# Side-chain chemistry at the interface of a minibinder and a CRM domain

A surface that combines flexible, positively charged side chains with exposed backbone and little hydrophobic area poses an awkward problem for a binder. Its polar groups are already well served by water, so any that are buried need a replacement partner at a suitable distance and angle. The site examined here, on a CRM domain-containing protein from Bacillota, was of this kind. All structures and outcomes were computed, and none rested on a binding measurement.

Target sequence: MLTGKQRSYLKSIANGLKPITQIGKSGITDAFLEQLDLALNSREIVKVTILETSLLETKETANEVAQKVRAEFVQAIGNKFVIYRKNHENPKIELPKR

Starting design, an 88-residue minibinder: SRQAILEFMEDSINDFENFLMKQIPPDDDDDDIYDVFDDLDEDFTDVYDEVKEDMDEGVDGVAEIAKRKLRRLFRRILRRFLRVMRRQ

Predicted structure:
Amino acid sequence: MLTGKQRSYLKSIANGLKPITQIGKSGITDAFLEQLDLALNSREIVKVTILETSLLETKETANEVAQKVRAEFVQAIGNKFVIYRKNHENPKIELPKR
Amino acid sequence: SRQAILEFMEDSINDFENFLMKQIPPDDDDDDIYDVFDDLDEDFTDVYDEVKEDMDEGVDGVAEIAKRKLRRLFRRILRRFLRVMRRQ
Repeated sequence: MLTGKQRSYLKSIANGLKPITQIGKSGITDAFLEQLDLALNSREIVKVTILETSLLETKETANEVAQKVRAEFVQAIGNKFVIYRKNHENPKIELPKR
Repeated sequence: SRQAILEFMEDSINDFENFLMKQIPPDDDDDDIYDVFDDLDEDFTDVYDEVKEDMDEGVDGVAEIAKRKLRRLFRRILRRFLRVMRRQ
């Protein structure tokens, strides 16, 4: 879905983001996914911290979360990841063309 | 200090990636340059995890170790980035 150019653009936005939430020892919960879905609707791009107590790998977790909330993987770096989901009714981010 | 070291590493890669992104011509569409960023992110995460392990083991001078590992990674990535850019 996203091109490399588009994903790199989203990474540049992500560098300025603060994490909105975190994943702890309970892992990926329904409450976490509900919070994330609402945030994606309002912001289109979100950053999540994976706490050390979770024992989860960053990129694998990012891909699983993205799949569950129908978002695109943007970045997995250190203990943080970023995902993107376009709000077609009220777009916030204009991606560069292919 | 654990947090300070990790924040330094995160700030460093953010700055480095922003610097590299500014070098890419705006009309560049579909080439291997963007794969370099994905590999950088993965390699950085490996270094990030190594530094965490060093801190857990009580290694001396971890801040300097982290700086050295990042310098090597960024130098390697920069050389690859420039090589890919020149093929165009």

On the target, a helical stretch presented Gly4, Lys5, Arg7, Ser8, Lys11, Ser12 and Asn15, while a strand and loop region ran from Gln75 to Lys80 and included the hydrophobic Ile77. The binder met this surface with its first two helices and the loop between them. Each candidate was made from the working design, the best sequence up to that point, and was compared with it. All mutations were in the binder.

(1) With asparagine in place of Tyr34, the complex was predicted to form about as readily as with the starting design. The tyrosine, in helix 2, had lain against the target's Gly4, Lys5 and Ser8. Asparagine still touched Gly4 and hydrogen-bonded to its backbone and to Ser8, while binder Asp41 lost its salt bridge to target Lys11. The new bonds may have offset these losses, and Tyr34 was retained.

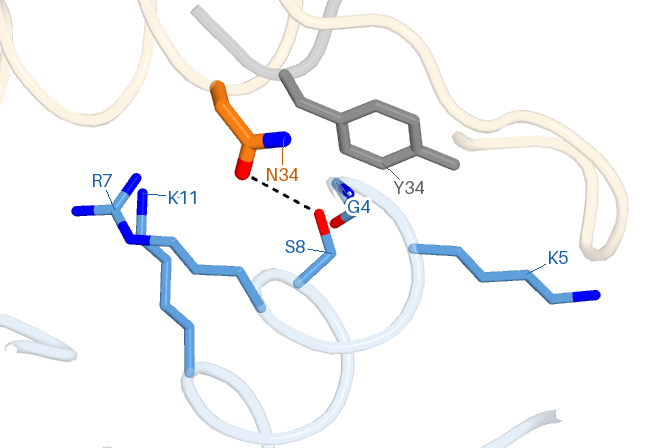
Asparagine (orange) in place of Tyr34 (gray), with target residues Gly4, Lys5, Arg7, Ser8 and Lys11 in blue. Each close-up shows one of several predicted models, with close polar atoms joined by dashes; a bond that most other predictions lack is treated as absent in the text.

(2) Set against the working design, the candidate with asparagine in place of Thr45 was predicted to bind better. In helix 2, threonine had rested on target Gly78 and hydrogen-bonded to its backbone, whereas asparagine bonded to the backbone of both Ala76 and Gly78. An amide reaches further than a threonine hydroxyl and has separate donor and acceptor groups, which probably suited this exposed main chain. Elsewhere, binder Asn18 settled against target Asn15, while binder Phe44 and Tyr48 lost contact with target Gly78 and Asn79, respectively. Asn45 was carried forward.

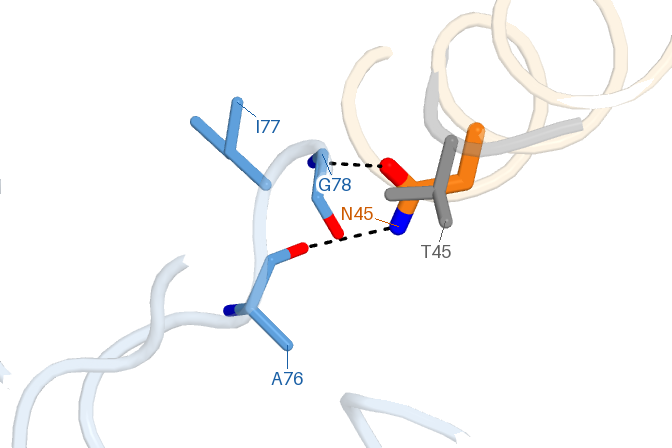
Asparagine in place of Thr45, beside target Ala76, Ile77 and Gly78.

(3) The binder carrying leucine in place of Phe37 outperformed the working design in predicted binding. Both side chains at this helix 2 position only grazed the target's Ser8 and Lys11, so direct contacts did not explain the gain. A salt bridge appeared between binder Glu17 and target Lys11, which may have signalled a local adjustment around the smaller residue without being the cause of the improvement. Leu37 entered the working design.

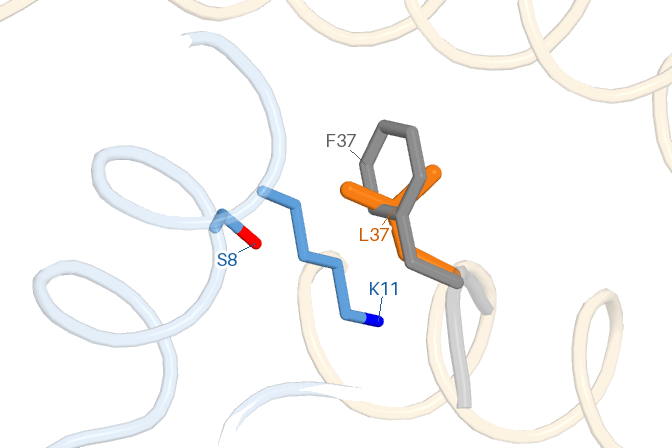
Leucine in place of Phe37, with target Ser8 and Lys11.

(4) In this binder, glutamate in place of Asp31 did not appreciably alter predicted binding. The aspartate, in helix 2, had had no consistent partner on the target. The longer glutamate hydrogen-bonded to the backbone of target Gly4, and binder Asp29 gained a salt bridge with target Lys5. Such pairings may barely have repaid the loss of hydration and mobility, and the mutation was not kept.

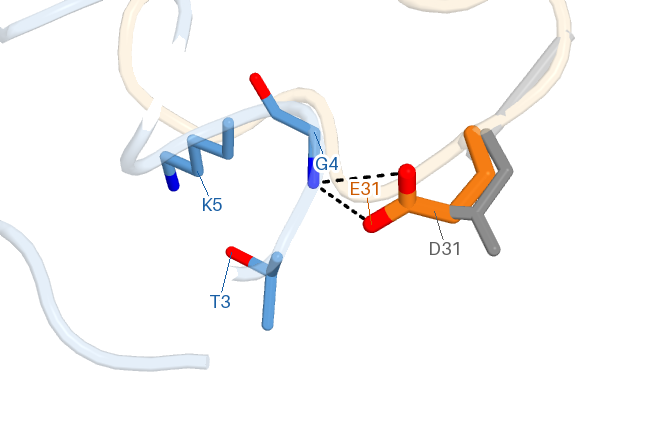
Glutamate in place of Asp31, near target Thr3, Gly4 and Lys5.

(5) The variant with leucine in place of Asn14, asparagine in place of Asp28 and aspartate in place of Glu42 was predicted to be a better binder than the working design. In helix 1, Leu14 lay against target Asn15, as the asparagine had. In the loop, Asn28 made a backbone hydrogen bond with target Lys5, which the aspartate had only brushed. In helix 2, Asp42 preserved the salt bridge to target Lys59 with a shorter side chain. Easier burial of leucine, the added bond or a less flexible acid could each have helped, but their effects were not separated. All three were carried forward.

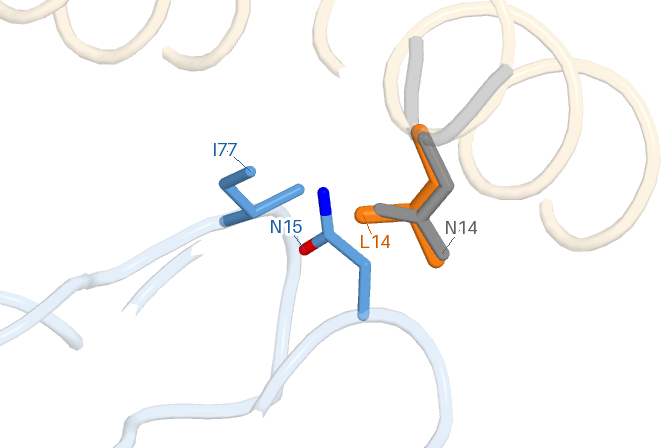
Leucine in place of Asn14, with target Asn15 and Ile77.

(6) With tyrosine in place of Leu14, the modelled binder looked neither better nor worse than the working design. The ring kept the leucine's contact with target Asn15 and extended to target Ile77, and binder Glu17 gained a hydrogen bond to Asn15. Wider coverage from this position apparently brought no net benefit, so Leu14 remained.

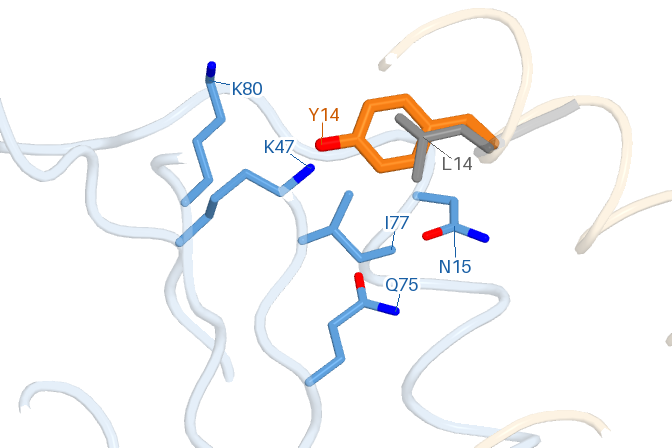
Tyrosine in place of Leu14, among target Asn15, Lys47, Gln75, Ile77 and Lys80.

(7) Upon introducing tyrosine in place of Asp27, glutamate in place of Asp41 and leucine in place of Asp42, the predicted ease of complex formation stayed about the same. Loop position 27 still only skimmed target Lys5. In helix 2, Glu41 kept the salt bridge to target Lys11 and the contact with Ile77, adding packing against Lys11 and a hydrogen bond to Gln75. Leu42 replaced the salt bridge to target Lys59 with nonpolar contact. Binder Glu17 exchanged its Lys11 salt bridge for a hydrogen bond to target Asn15, and a close approach of like charges, binder Asp49 and target Glu57, disappeared. Gains and losses may have cancelled, and none of the mutations was kept.

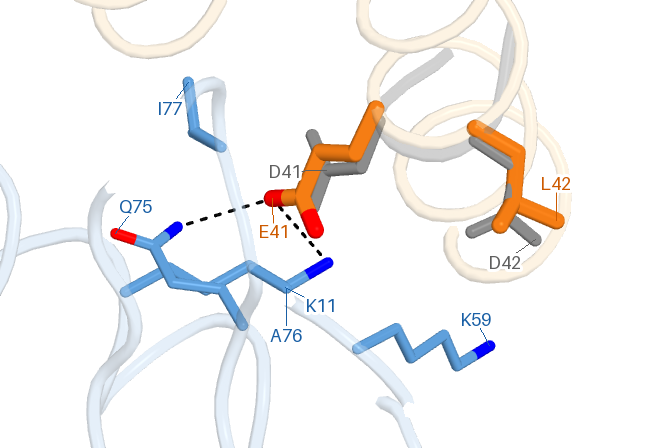
Glutamate in place of Asp41 and leucine in place of Asp42, with target Lys11, Lys59, Gln75, Ala76 and Ile77.

(8) Relative to the working design, phenylalanine in place of Met21 gave equivalent computed binding. From helix 1, methionine had spanned the target's Ser8, Lys11 and Ser12. The ring kept both serines but met target Tyr9 instead of Lys11, and binder Asn18 lost its hydrogen bond to target Asn15. One packing arrangement seemed to substitute for the other, and Met21 stayed.

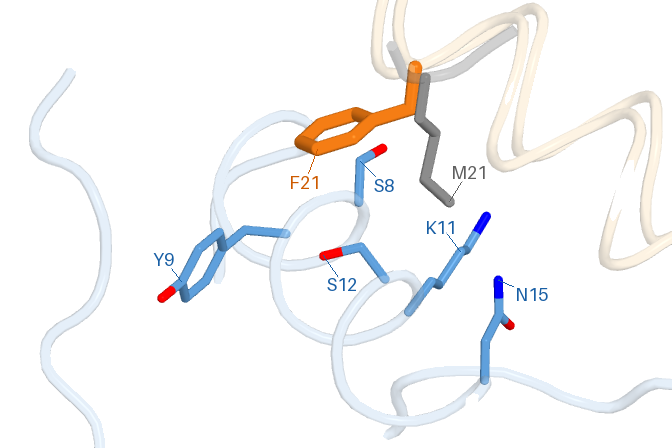
Phenylalanine in place of Met21, with target Ser8, Tyr9, Lys11, Ser12 and Asn15.

(9) The candidate carrying asparagine in place of Arg2 matched the working design in predicted binding. The arginine, at the start of helix 1, had formed a salt bridge with target Glu52, whereas the short, neutral asparagine found no lasting partner. The ion pair probably contributed little, as is common where water competes for both charges. The working design was unchanged.

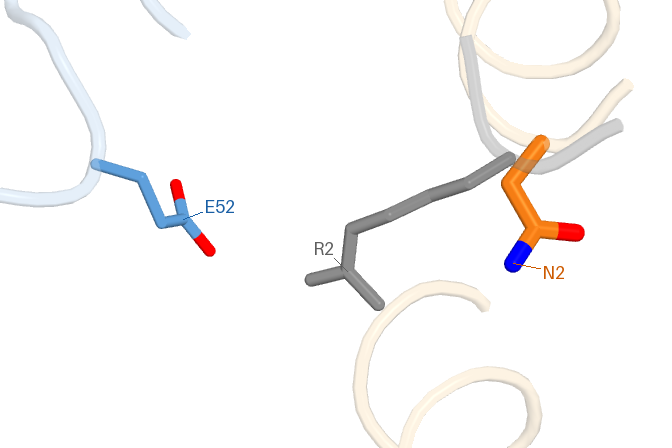
Asparagine in place of Arg2, with target Glu52.

(10) Alanine in place of Pro26 left this binder's predicted affinity essentially unaltered. Both residues made a backbone hydrogen bond from the loop to target Lys5, suggesting that the contact did not need the conformational restraint of the proline ring. The alanine was not adopted.

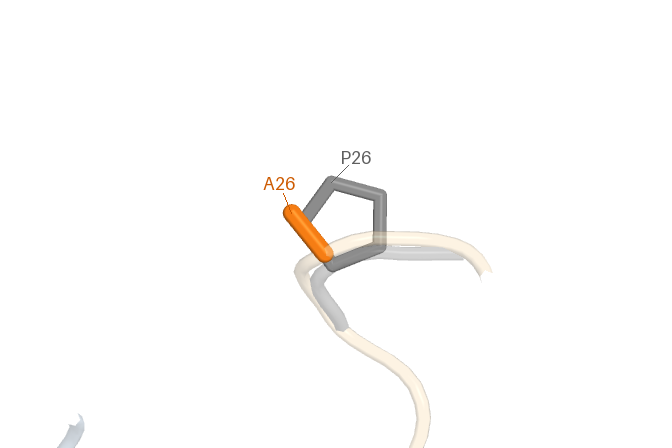
Alanine in place of Pro26, with no target residue near enough to be drawn.

(11) The variant with tryptophan in place of Pro26, isoleucine in place of Asp29 and glutamate in place of Asp38 was predicted to bind the target worse than the working design. In the loop, Trp26 kept the backbone bond to target Lys5 and added contact with Ser8 and Tyr9, while position 29 had no stable target contact before or after. In helix 2, Asp38 had paired with both Arg7 and Lys11 of the target, but glutamate paired only with Arg7. Also lost were binder Glu17's salt bridge to Lys11 and binder Asn28's backbone bond to Lys5. The longer acid may have fitted poorly between the two positive charges, although the loop mutations could also have been responsible. The candidate was set aside.

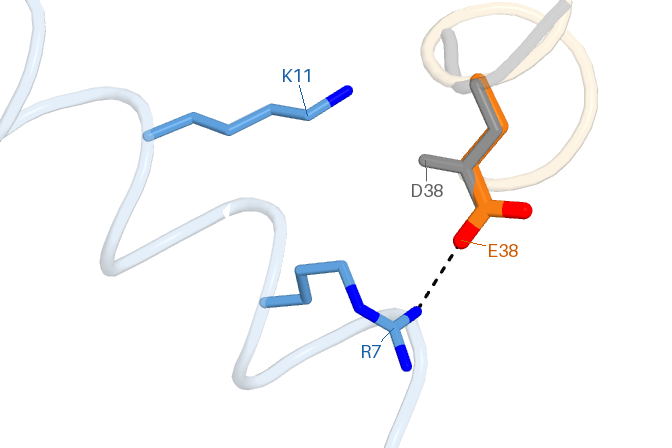
Glutamate in place of Asp38, with target Arg7 and Lys11.

(12) Methionine in place of Glu10 gave a variant that looked, in the predictions, no stronger or weaker than the working design. This helix 1 position traded a salt bridge with target Lys80 for packing against Ile77, Gly78 and Lys80. Binder Asp41 gained a hydrogen bond to target Gln75, binder Asn45 came against Ile77, and binder Asp49 no longer sat close to target Glu57. These changes plausibly compensated for the missing ion pair, and Glu10 was retained.

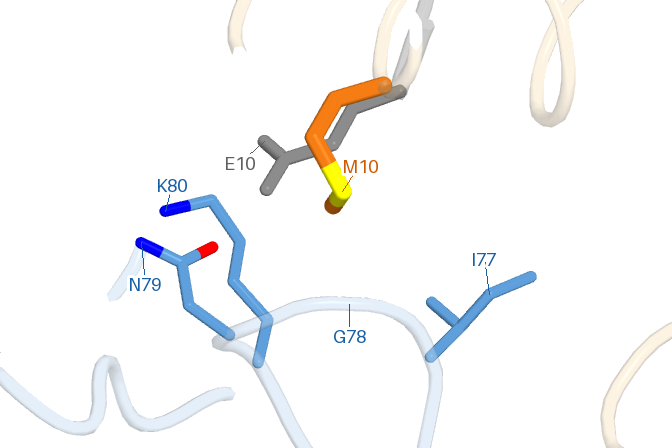
Methionine in place of Glu10, beside target Ile77, Gly78, Asn79 and Lys80.

(13) With serine in place of Glu17, the complex was expected to form about as readily as before. From helix 1, glutamate had made a salt bridge to target Lys11 and a hydrogen bond to target Gln75, whereas serine only just reached target Asn15. The like-charge approach of binder Asp49 to target Glu57 was again absent. Despite its two polar contacts, Glu17 appeared dispensable, although it stayed in the working design.

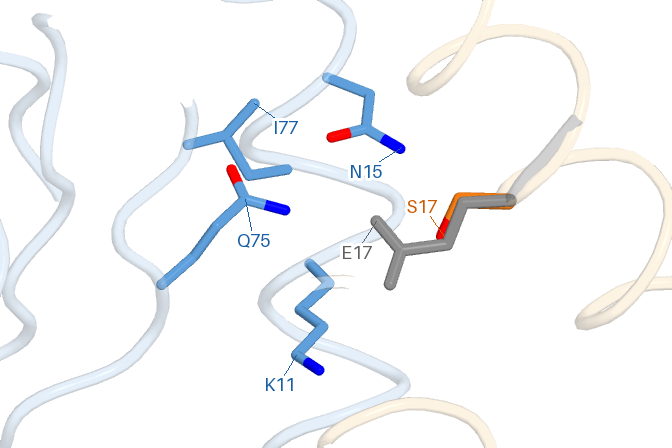
Serine in place of Glu17, with target Lys11, Asn15, Gln75 and Ile77.

(14) Compared with the working design, the candidate with asparagine in place of Met21 was computed to bind equivalently. Packing across target Ser8, Lys11 and Ser12 gave way to a hydrogen bond with the Ser8 backbone, and binder Asn18 lost both its hydrogen bond and its packing with target Asn15. Since phenylalanine had also been tolerated, position 21 seemed undemanding in size and polarity. Methionine was kept.

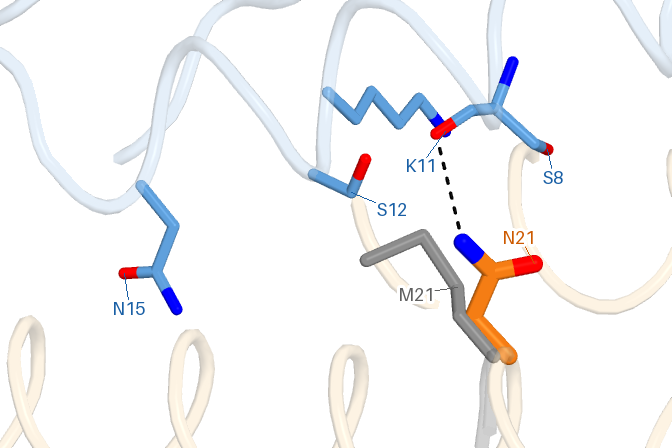
Asparagine in place of Met21, with target Ser8, Lys11, Ser12 and Asn15.

(15) A binder bearing tyrosine in place of Glu10 equalled the working design in modelled binding. The salt bridge to target Lys80 was replaced by packing against target Ile77 and Lys80 and a hydrogen bond to target Lys47. As with methionine, an uncharged residue covering this patch seemed to serve about as well as the acid. The mutation was not carried forward.

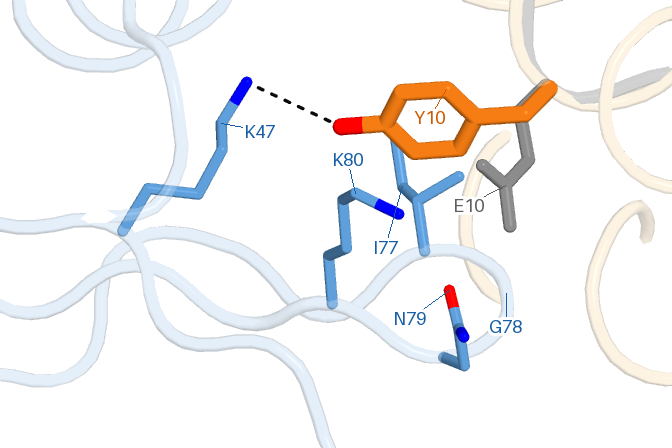
Tyrosine in place of Glu10, among target Lys47, Ile77, Gly78, Asn79 and Lys80.

(16) On its own, tryptophan in place of Pro26 made no clear difference to predicted binding. The backbone hydrogen bond to target Lys5 persisted, without the packing against target Ser8 and Tyr9 seen in candidate 11. That earlier decline therefore probably arose from the mutations at positions 29 or 38, or from the combination. Pro26 remained.

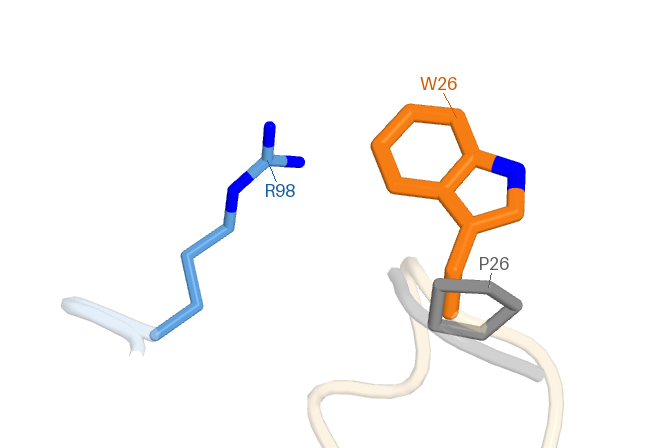
Tryptophan in place of Pro26, with target Arg98.

(17) The variant with glutamate in place of Asp46 was predicted to be as good a binder as the working design. Neither acid engaged the target consistently from this helix 2 position, so lengthening the side chain at constant charge presumably had little to act on. Asp46 was retained.

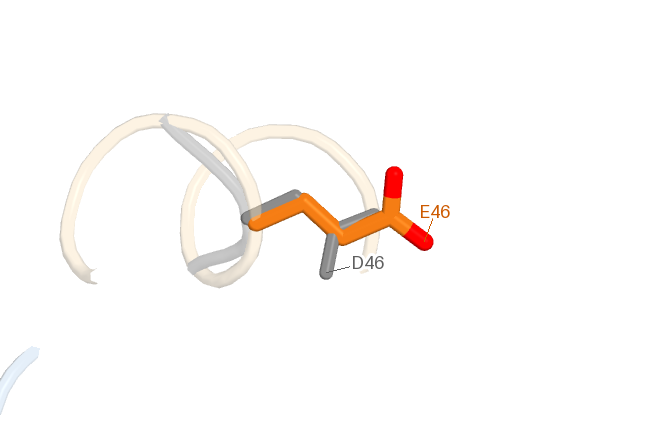
Glutamate in place of Asp46, with no target residue within drawing range.

(18) With phenylalanine in place of Leu14, isoleucine in place of Asp27 and methionine in place of Asp38, the modelled variant looked like a worse binder than the working design. Phe14 kept contact with target Asn15 and added Ile77, while Ile27 lost the aspartate's faint contact with target Lys5. Met38 forfeited the salt bridges to target Arg7 and Lys11 and merely brushed the arginine. Binder Glu17 lost its hydrogen bond to target Gln75 and binder Asn28 its backbone bond to Lys5, although binder Asp49 was no longer near target Glu57. Because an aromatic residue at 14 and an uncharged one at 27 had appeared in candidates with unchanged predicted binding, removal of the charge at 38 was the likeliest cause, though it was not isolated. None of these mutations was kept.

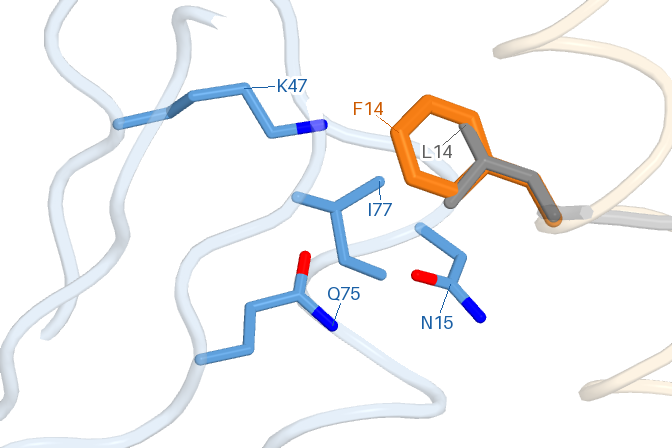
Phenylalanine in place of Leu14, with target Asn15, Lys47, Gln75 and Ile77.

The best design overall was candidate 5, which differed from the start by Leu14, Asn28, Leu37, Asp42 and Asn45. It was predicted to bind far better than the starting design, and its interface was modelled with confidence.

Final design: SRQAILEFMEDSILDFENFLMKQIPPDNDDDDIYDVLDDLDDDFNDVYDEVKEDMDEGVDGVAEIAKRKLRRLFRRILRRFLRVMRRQ

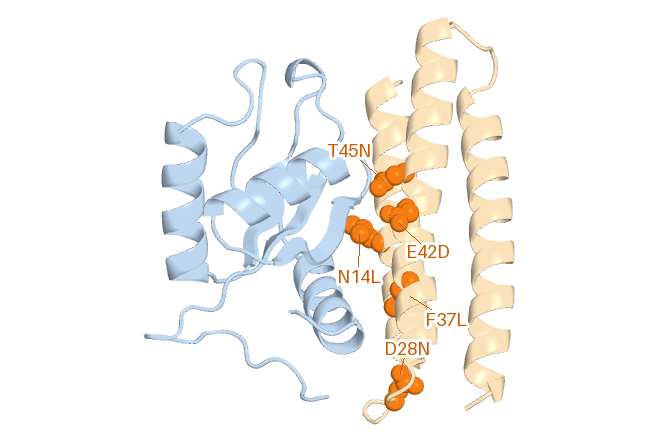
The whole final complex, with the target in pale blue, the binder in pale orange and the side chains that differ from the start as orange spheres.

Taken together, the predictions favored a binder that met the target's positive charges with acids and its exposed backbone with an amide. On helix 2, Asp38 paired with target Arg7 and Lys11, Asp41 with Lys11 and Asp42 with Lys59, while Asn45 bonded to the backbone of target Ala76 and Gly78. Binder Ile13 and Phe44 covered target Ile77, although neither was varied. Asparagine at 45 and leucine instead of phenylalanine at 37 each improved predicted binding alone, whereas Leu14, Asn28 and Asp42 were supported only as a set.

Binder positions 2, 10, 17, 21, 26, 31, 34 and 46 accepted the alternatives tried, and extra contacts or aromatic bulk did not by themselves bring a predicted gain. Both candidates with weaker predicted binding had replaced Asp38, alongside other mutations, and both had lost the backbone bond between binder Asn28 and target Lys5. The predictions thus favored keeping a short acid at 38 and the loop in contact with Lys5, and tentatively argued against lengthening or neutralizing that acid.